The target is the ribosomal silencing factor RsfS from a Flavobacteriales bacterium: MKINKVLKTSEILSSIIIKGMQEVKAKEIVSLDLRNIEVSICDFFIVCHSTSNTHSSAIAESVIEETLLSFKEKPWQKEGLTNGDWILLDYGNVVVHIFQKEIRDYYKIEKLWGDANIEVIKETG

The starting binder is an antibody Fv: VH: EVQLQQSGPELVKPGASVKMSCKASGYTFTDEFIHWVKQKPGQGLEWIGYIYPDTGSTKYNEKFKGKATLTSDKSSSTAYMELSSLASEDSAVYYCARLGSGYALGYWGQGTLVTVSA VL: NIMMTQSPSSLAVSAGEKVTMSCKSSQSLYIRGLFLYALAWYQQKPGQSPKLLIYWASTRYSGVPDRFTGSGSGTDFTLTISSVQAEDLAVYYCHQNNGGSTFGGGTKLEIK

In silico complex, binder last:
Amino acid sequence: MKINKVLKTSEILSSIIIKGMQEVKAKEIVSLDLRNIEVSICDFFIVCHSTSNTHSSAIAESVIEETLLSFKEKPWQKEGLTNGDWILLDYGNVVVHIFQKEIRDYYKIEKLWGDANIEVIKETG
Amino acid sequence: EVQLQQSGPELVKPGASVKMSCKASGYTFTDEFIHWVKQKPGQGLEWIGYIYPDTGSTKYNEKFKGKATLTSDKSSSTAYMELSSLASEDSAVYYCARLGSGYALGYWGQGTLVTVSA
Amino acid sequence: NIMMTQSPSSLAVSAGEKVTMSCKSSQSLYIRGLFLYALAWYQQKPGQSPKLLIYWASTRYSGVPDRFTGSGSGTDFTLTISSVQAEDLAVYYCHQNNGGSTFGGGTKLEIK
Repeated sequence: MKINKVLKTSEILSSIIIKGMQEVKAKEIVSLDLRNIEVSICDFFIVCHSTSNTHSSAIAESVIEETLLSFKEKPWQKEGLTNGDWILLDYGNVVVHIFQKEIRDYYKIEKLWGDANIEVIKETG
Repeated sequence: EVQLQQSGPELVKPGASVKMSCKASGYTFTDEFIHWVKQKPGQGLEWIGYIYPDTGSTKYNEKFKGKATLTSDKSSSTAYMELSSLASEDSAVYYCARLGSGYALGYWGQGTLVTVSA
Repeated sequence: NIMMTQSPSSLAVSAGEKVTMSCKSSQSLYIRGLFLYALAWYQQKPGQSPKLLIYWASTRYSGVPDRFTGSGSGTDFTLTISSVQAEDLAVYYCHQNNGGSTFGGGTKLEIK
């Protein structure tokens, strides 16, 4: 019963996160559904990249604002890795990854979790 | 079959420079970072730096800043390392390597021996 | 910079014996967003390029025999060879690649 509630909640939270990313034109937004892999891993990784450190910060703030306003959730932890070239927002069951492009290309986390169900969020004009 | 083919051995004089190559095949060259590693005879491995061929961006171990210069040529799928102001401590085998699984260096060239002789 | 310290620097064992070698980092190698340790082990046989054995602290690379086992967490990691064979004569290096790259000093394994 708790698992079913968490899955529904994490799907809604993921949608709100994606909306926050889109609001400030985050690049190449990808949702990795990890629920079919291992119960000790979170439900989703939501991944995007930015064009600059300023853009990375704007994406993080937009996501945080959207999740607070639309779902009364804020991240359990916000962390800037590699001097802010990789911002991590940990919502527990959903983890948000905001990379600078080059750092995304270095870590290739989509390949690391290649068994996940991957959804590429299409850009609309 | 990913392959990294390195240029042949170099015998050079102190104070000179040397430029060695690492030709990549079996994958899209611009998709992957190329790392360079030094190994002095009978000693351990020491990371020099990496280059991202897509952008030309580099990162260096602080010990090798000013000593090593990393470049690449997309059209020939080749990475290069130039060592300047050669001295006896620069005598080593130099490897190029590409990331594989787990951010680990899964693909290695055969090494380029550089010998600096007085 | 993350320092990597390997011990022992060398050891000699008879074929069939169990070997354990240690790698310690100056700070945790845990990557929180990935739930993994960025620690790898390499084998370098005489005259050859290094060869990847273990990544993510405990995952065997393709083609690596199951007598090689990586373990550990945080700052303390171990490579174990459960029954050493003659072809395992090599120097073994640990390596971290989280925001910079550092190799340990190596452990030389000899077969008596």

The site includes a helical stretch carrying E102, D105, Y106, Y107, I109 and L112, strands bearing F45, Q77, E79, W86 and L88, and the loop residues I41 and K108. Binder residues are marked heavy or light, unmarked residues are the target's, and numbering runs sequentially along each chain. All structures and binding changes here are computed predictions, not laboratory observations.

## Light G33Q + W56I

Light G33 in CDR-L1 only grazes F45, L88 and H97, while light W56 in CDR-L2 rests against L112. Do these mutations carry a binding penalty?

None is predicted, and no bonus either, so the starting design stays. Light Q33 reaches W86 and L88, but light I56 merely brushes L112. A gain and a loss may cancel.

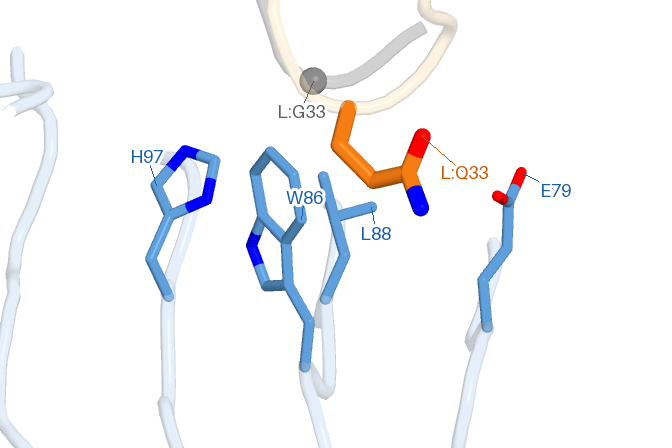
Light G33Q beside E79, W86, L88 and H97, with the old side chain gray, the new one orange and target residues blue. The close-ups each come from a single predicted structure, whose polar contacts are dashed; a bond that most other predictions lack is treated as absent in the text.

## Light I31V + G99S

Light I31 lies against W86, and light G99 in CDR-L3 skims Y107. How would this pair change the interaction?

It is predicted to weaken it, and the variant is dropped. It cannot be placed reliably on the target. The shorter valine may cover W86 less well, but either mutation could be responsible.

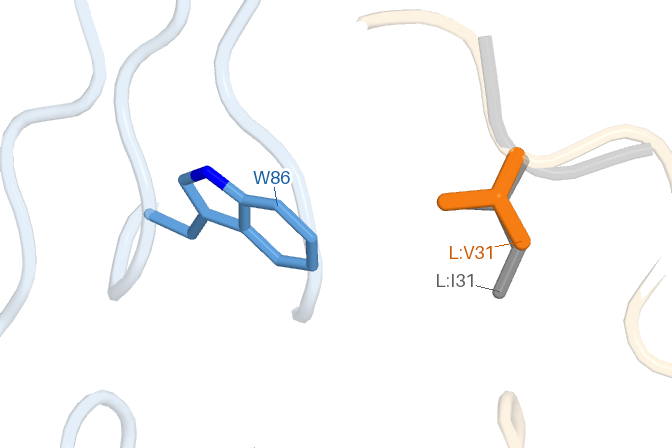
Light I31V beside W86.

## Light R32L + W56F

Light R32 lies along Q77, hydrogen bonds to it and forms a salt bridge with D90. Light W56 touches L112. Are these mutations likely to hurt?

No, predicted binding stays about the same, and the starting design remains. Light L32 settles against E79 and light F56 still meets L112. A smaller ring seems sufficient there, and the arginine's polar bonds appear dispensable in this setting.

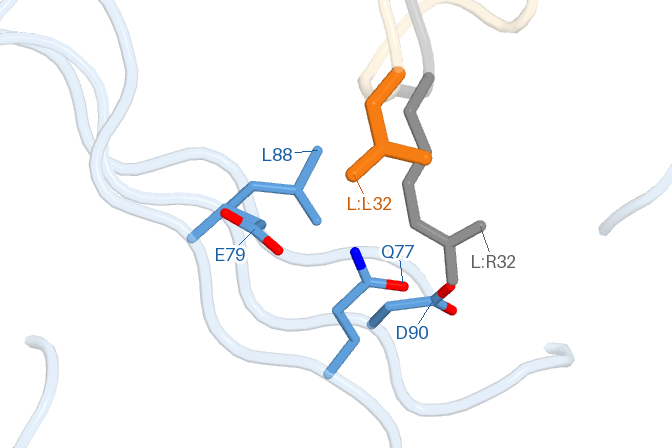
Light R32L with Q77, E79, L88 and D90.

## Heavy Y103T + light N98D + light G99I

Heavy Y103 in CDR-H3 leans on Y107 and hydrogen bonds to its backbone. Light N98 and light G99 hardly reach Y107. Is the combination enhancing, neutral or detrimental?

Enhancing, by prediction, and this becomes the best design so far. Heavy T103 gives up the backbone bond but touches both Y106 and Y107. Light D98 hydrogen bonds to Y107, while light I99 makes no lasting contact. The tyrosine pair may be better accommodated, though no single mutation can take the credit.

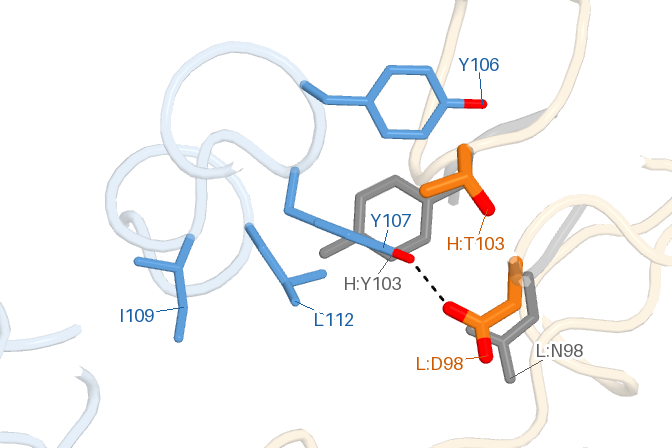
Heavy Y103T and light N98D with Y106, Y107, I109 and L112.

## Heavy F33Y + H35Y

In CDR-H1, heavy F33 spans E102, D105 and Y106, and heavy H35 also meets Y106. Is there a cost to making both tyrosine?

Yes, a large predicted cost, so neither is kept. No dependable binding arrangement emerges. Both side chains grow, which may crowd the space around Y106.

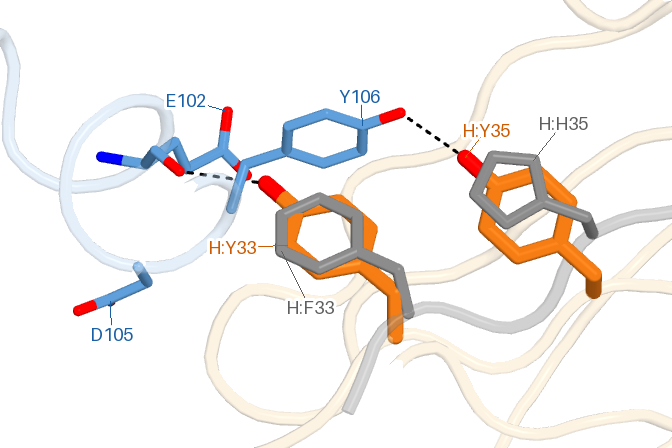
Heavy F33Y and H35Y facing E102, D105 and Y106.

## Heavy D31G + light F35Y

Heavy D31 hydrogen bonds to K108 through its backbone. Light F35 now sits against I41, C42, F45 and V95. What would these mutations do to binding?

They are predicted to strengthen it, and both carry forward. Heavy G31 keeps the backbone bond, which needs no side chain, and light Y35 retains I41 and F45. Some contact is lost, including that of light L36 with L112, so the interface offers no clear explanation for the gain.

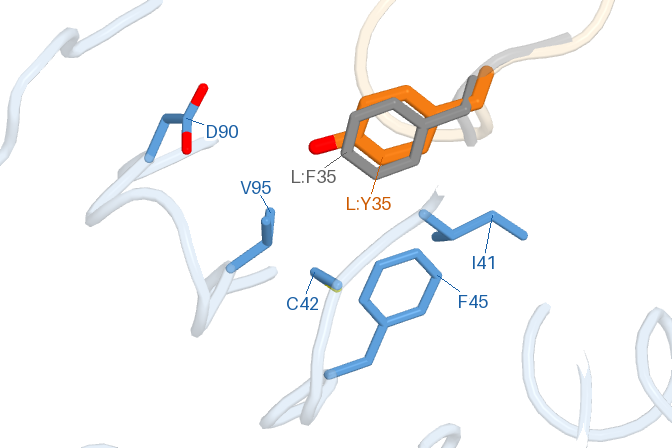
Light F35Y among I41, C42, F45, D90 and V95.

## Light L36K + G100A

Neither light L36 nor light G100 now touches the target consistently. Would changing them harm the interaction?

No, they are expected to help, and the variant becomes the best design so far. Light K36 meets L112, plausibly through lysine's long hydrocarbon stem. Light A100 makes no lasting contact, but neighboring light I99 now reaches Y107, perhaps through a small loop adjustment.

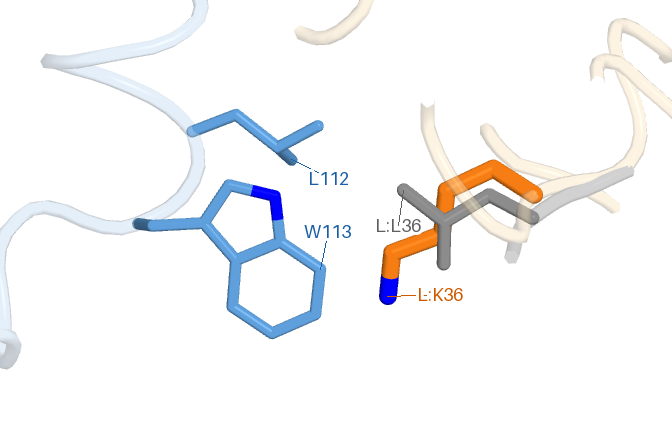
Light L36K near L112 and W113.

## Heavy F33I + light Y35V

Heavy F33 covers E102, D105 and Y106, while light Y35 covers I41 and F45. Does replacing both rings raise affinity, leave it alone or lower it?

Predicted affinity falls, and the rings stay. Heavy I33 retains only Y106, and light V35 only I41. New hydrogen bonds elsewhere do not compensate, suggesting that at least one position needs the reach of an aromatic ring.

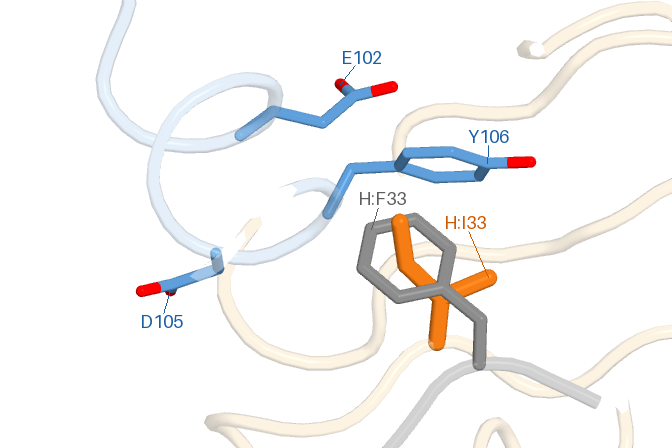
Heavy F33I facing E102, D105 and Y106.

## Heavy Y50Q + Y52F

In CDR-H2, heavy Y50 rests against Y106. Heavy Y52 lies over E102 and D105 and hydrogen bonds to D105. Does this pair bring a penalty?

Yes, one is predicted, and the variant is set aside. Heavy Q50 scarcely reaches Y106, and heavy H35 loses it. Heavy F52 keeps its neighbors but has no hydroxyl to offer D105. Either the thinner cover on Y106 or the missing bond could matter.

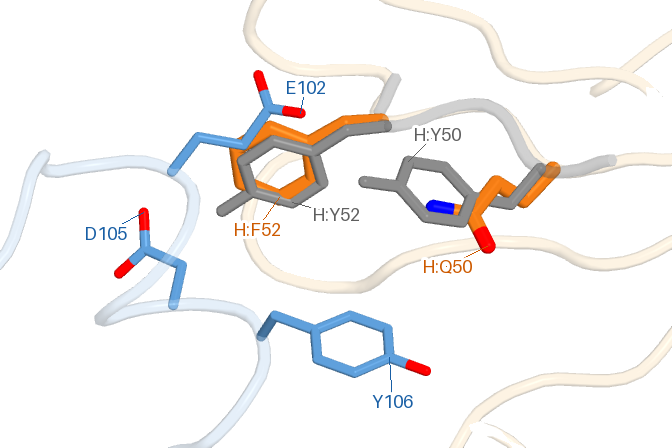
Heavy Y52F and Y50Q with E102, D105 and Y106.

## Heavy S57L + light I99V

Heavy S57 hydrogen bonds to E102, and light I99 now nestles against Y106 and Y107. How would the interaction respond?

It is predicted to weaken sharply, so neither mutation stays. Heavy L57 touches E102 but cannot hydrogen bond to its carboxylate, while light V99 only skims T82 and Y107. The likely costs are a charge left beside a greasy side chain and looser packing at the tyrosines.

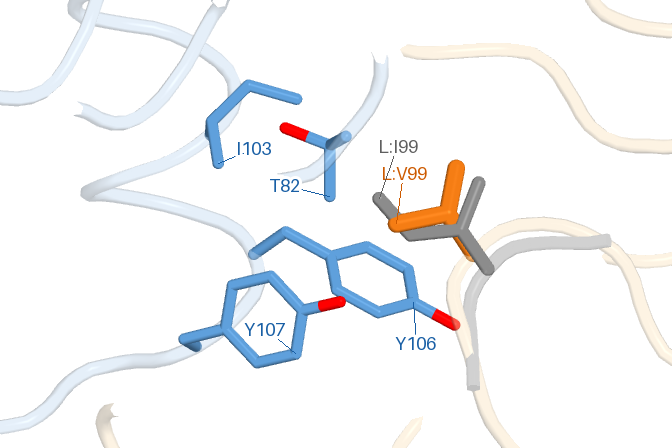
Light I99V near T82, I103, Y106 and Y107.

## Light R32M + L34D

Light R32 bonds with Q77 and now pairs with both E79 and D90. Light L34 sits among W86, Y107, I109 and L112. Is binding likely to suffer from these mutations?

Yes, severely in the prediction, and they are discarded. The variant finds no convincing placement. Since leucine was tolerated at light 32 earlier, suspicion falls on the aspartate, whose charge would be costly to bury in a hydrophobic patch.

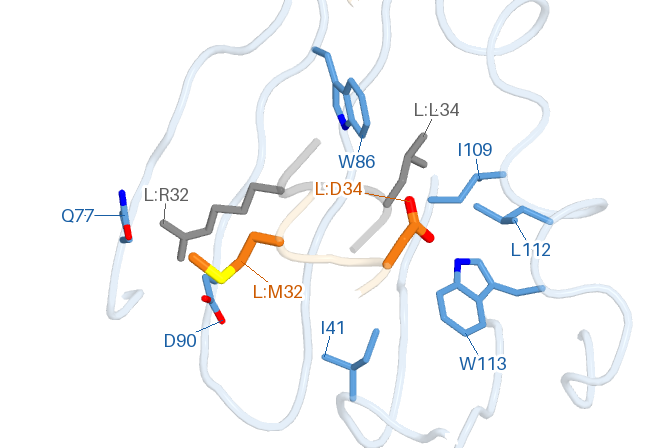
Light L34D and R32M, laid onto the earlier design's pose, with I41, Q77, W86, D90, I109, L112 and W113.

## Light R32Q + G33I

Light R32 engages Q77, E79 and D90, while light G33 lies just within reach of L81, W86, L88, H97 and I109. Should this pair count as helpful, neutral or harmful?

Very harmful to predicted binding, and it is not kept. Light Q32 makes only glancing contacts. Light I33 presses against W86, F99 and Y107, while light I31 and light L34 both lose W86. Glutamine at light 33 was tolerated earlier, so isoleucine's branching close to the backbone may be what displaces the loop.

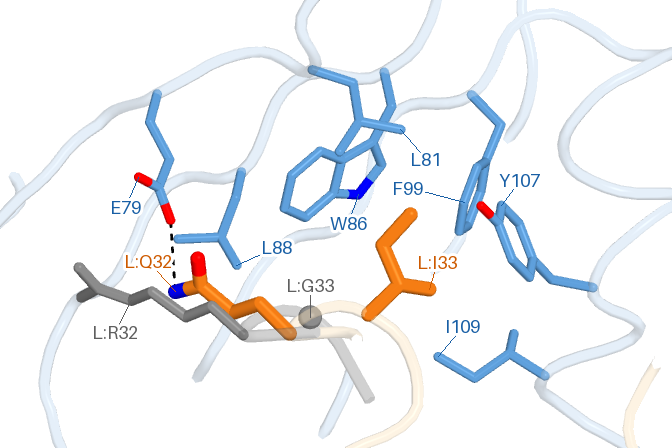
Light G33I and R32Q with E79, L81, W86, L88, F99, Y107 and I109.

## Heavy E32N + Y52N

Heavy E32 forms a salt bridge with K108, and heavy Y52 covers E102 and bonds to D105. Is there a price for two asparagines?

Yes, a steep predicted one, so both are dropped. Heavy N32 hardly meets K108. Heavy N52 hydrogen bonds to E102 but loses D105, and heavy S57 loses its bond to E102. Heavy H35 and heavy L99 also leave Y106, suggesting a wider loosening along the helix.

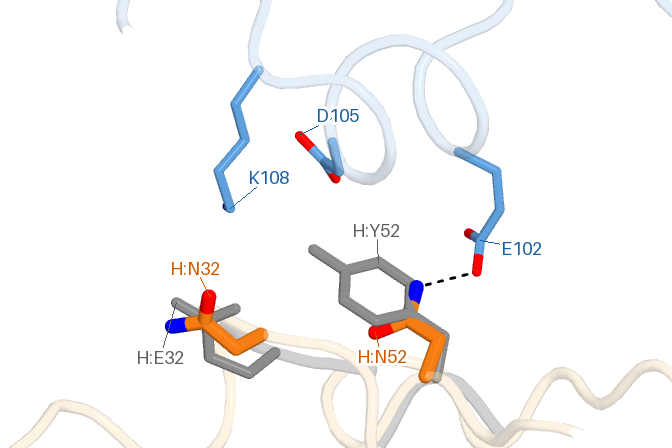
Heavy Y52N and E32N with E102, D105 and K108.

## Heavy S101G + light R32K

Heavy S101 in CDR-H3 has no consistent target contact, while light R32 bonds with Q77, E79 and D90. How would these mutations alter binding?

They strengthen it in the prediction, giving a new best design so far. Light K32 keeps the Q77 hydrogen bond and the E79 salt bridge and lies along E79, but gives up D90. Heavy G101 remains out of contact. Lysine may fit more neatly, or glycine may relax its loop.

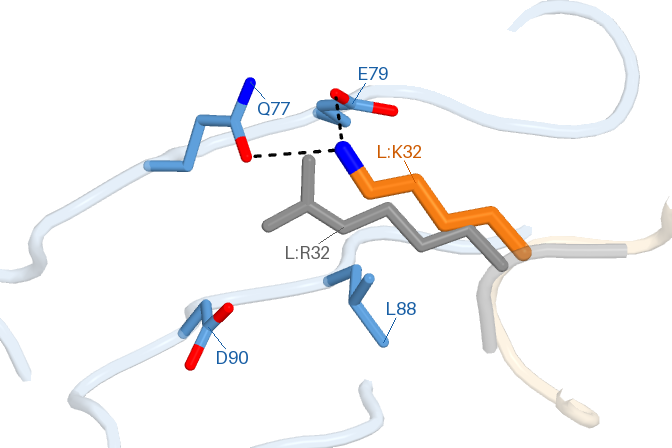
Light R32K with Q77, E79, L88 and D90.

## Heavy H35F + light L34K

Heavy H35 touches Y106, and light L34 occupies the patch formed by W86, Y107, I109 and L112. Would this pair damage the interaction?

Yes, the predicted damage is large, and the variant is dropped. Its position on the target is unresolved. Lysine would bring charge into the hydrophobic patch, and phenylalanine may crowd Y106, as tyrosine may have done earlier.

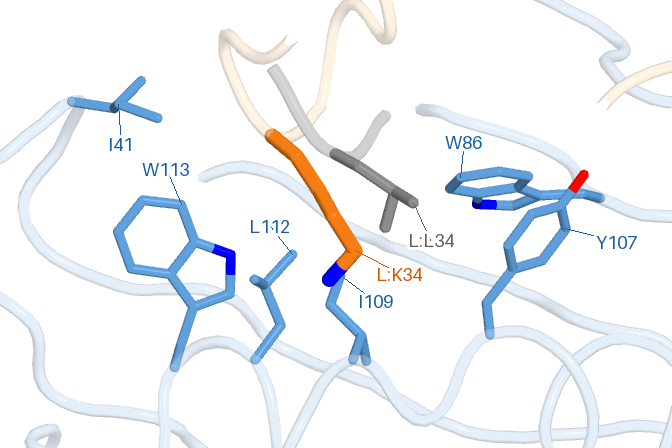
Light L34K, laid onto the earlier design's pose, with I41, W86, Y107, I109, L112 and W113.

## Heavy F33M + light L34R

Heavy F33 lies across E102, D105 and Y106, and light L34 fills its hydrophobic patch. Is the effect favorable, neutral or unfavorable?

Strongly unfavorable for predicted affinity, so neither carries forward. Again there is no trustworthy placement. Losing the phenylalanine ring may contribute, but aspartate, lysine and arginine at light 34 all accompany this result, pointing to an intolerance of either charge.

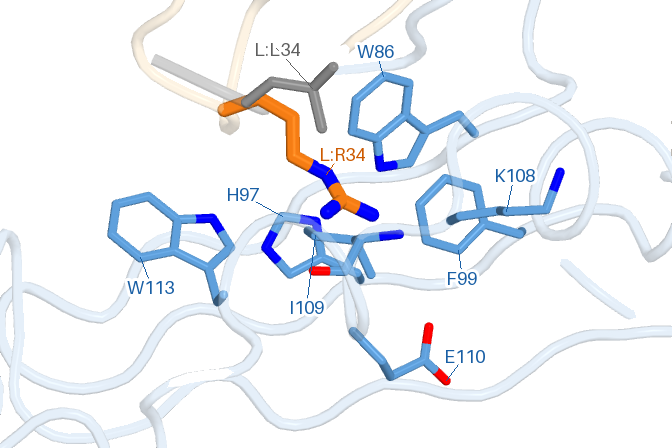
Light L34R, laid onto the earlier design's pose, with W86, H97, F99, K108, I109, E110 and W113.

## Heavy F33Y + light K32S

Heavy F33 contacts E102, D105 and Y106, while light K32 bonds with Q77 and E79. Does binding pay for these mutations?

Yes, a penalty is predicted, and the best design so far stands. Heavy Y33 hydrogen bonds to the E102 backbone but loses D105, and heavy Y50 slips off Y106. Light S32, probably too short, only brushes E79 and L81. Either side could account for the loss.

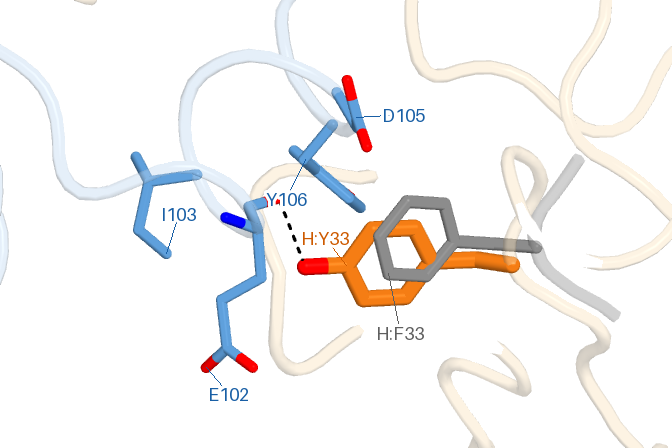
Heavy F33Y with E102, I103, D105 and Y106.

## The resulting design

The best design overall carries heavy D31G + S101G + Y103T and light R32K + F35Y + L36K + N98D + G99I + G100A. Its interface is modelled with confidence, and it is predicted to bind far better than the start.

Its sequence is: VH: EVQLQQSGPELVKPGASVKMSCKASGYTFTGEFIHWVKQKPGQGLEWIGYIYPDTGSTKYNEKFKGKATLTSDKSSSTAYMELSSLASEDSAVYYCARLGGGTALGYWGQGTLVTVSA VL: NIMMTQSPSSLAVSAGEKVTMSCKSSQSLYIKGLYKYALAWYQQKPGQSPKLLIYWASTRYSGVPDRFTGSGSGTDFTLTISSVQAEDLAVYYCHQNDIASTFGGGTKLEIK

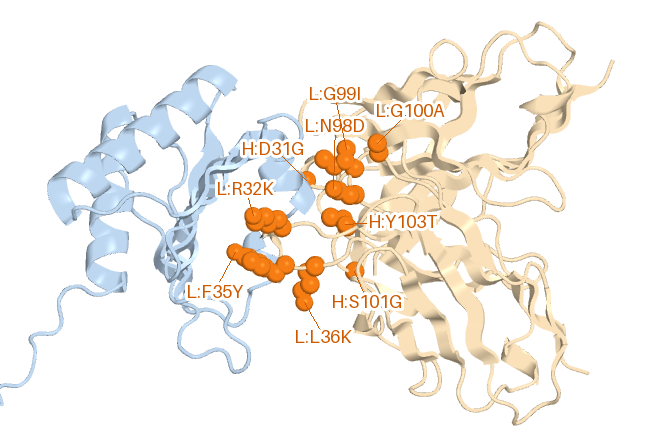
The whole final complex, with the target pale blue, the binder pale orange and side chains that differ from the start as orange spheres.

## What this target wants

The predictions favor close packing around Y106 and Y107. Heavy F33, H35, Y50 and L99 surround Y106, heavy T103 and light I99 touch both tyrosines, and light D98 hydrogen bonds to Y107. Nearby charges suit polar partners: heavy S57 for E102, the hydroxyl of heavy Y52 for D105, and acidic heavy E32 for K108.

On the light chain, they favor hydrophobic I31 and L34 against W86, an aromatic ring at 35 for I41 and F45, and a long side chain at 32, with lysine serving Q77 and E79. Light K36 and light W56 cover L112, and the latter position tolerates smaller hydrophobic residues.

Because mutations come in groups, individual lessons remain inferences. The predictions argue most consistently against charge at light 34, larger rings at heavy 35, and replacing heavy F33 or heavy Y52. They also discourage a branched side chain at light 33, and shortening light I31 or light I99.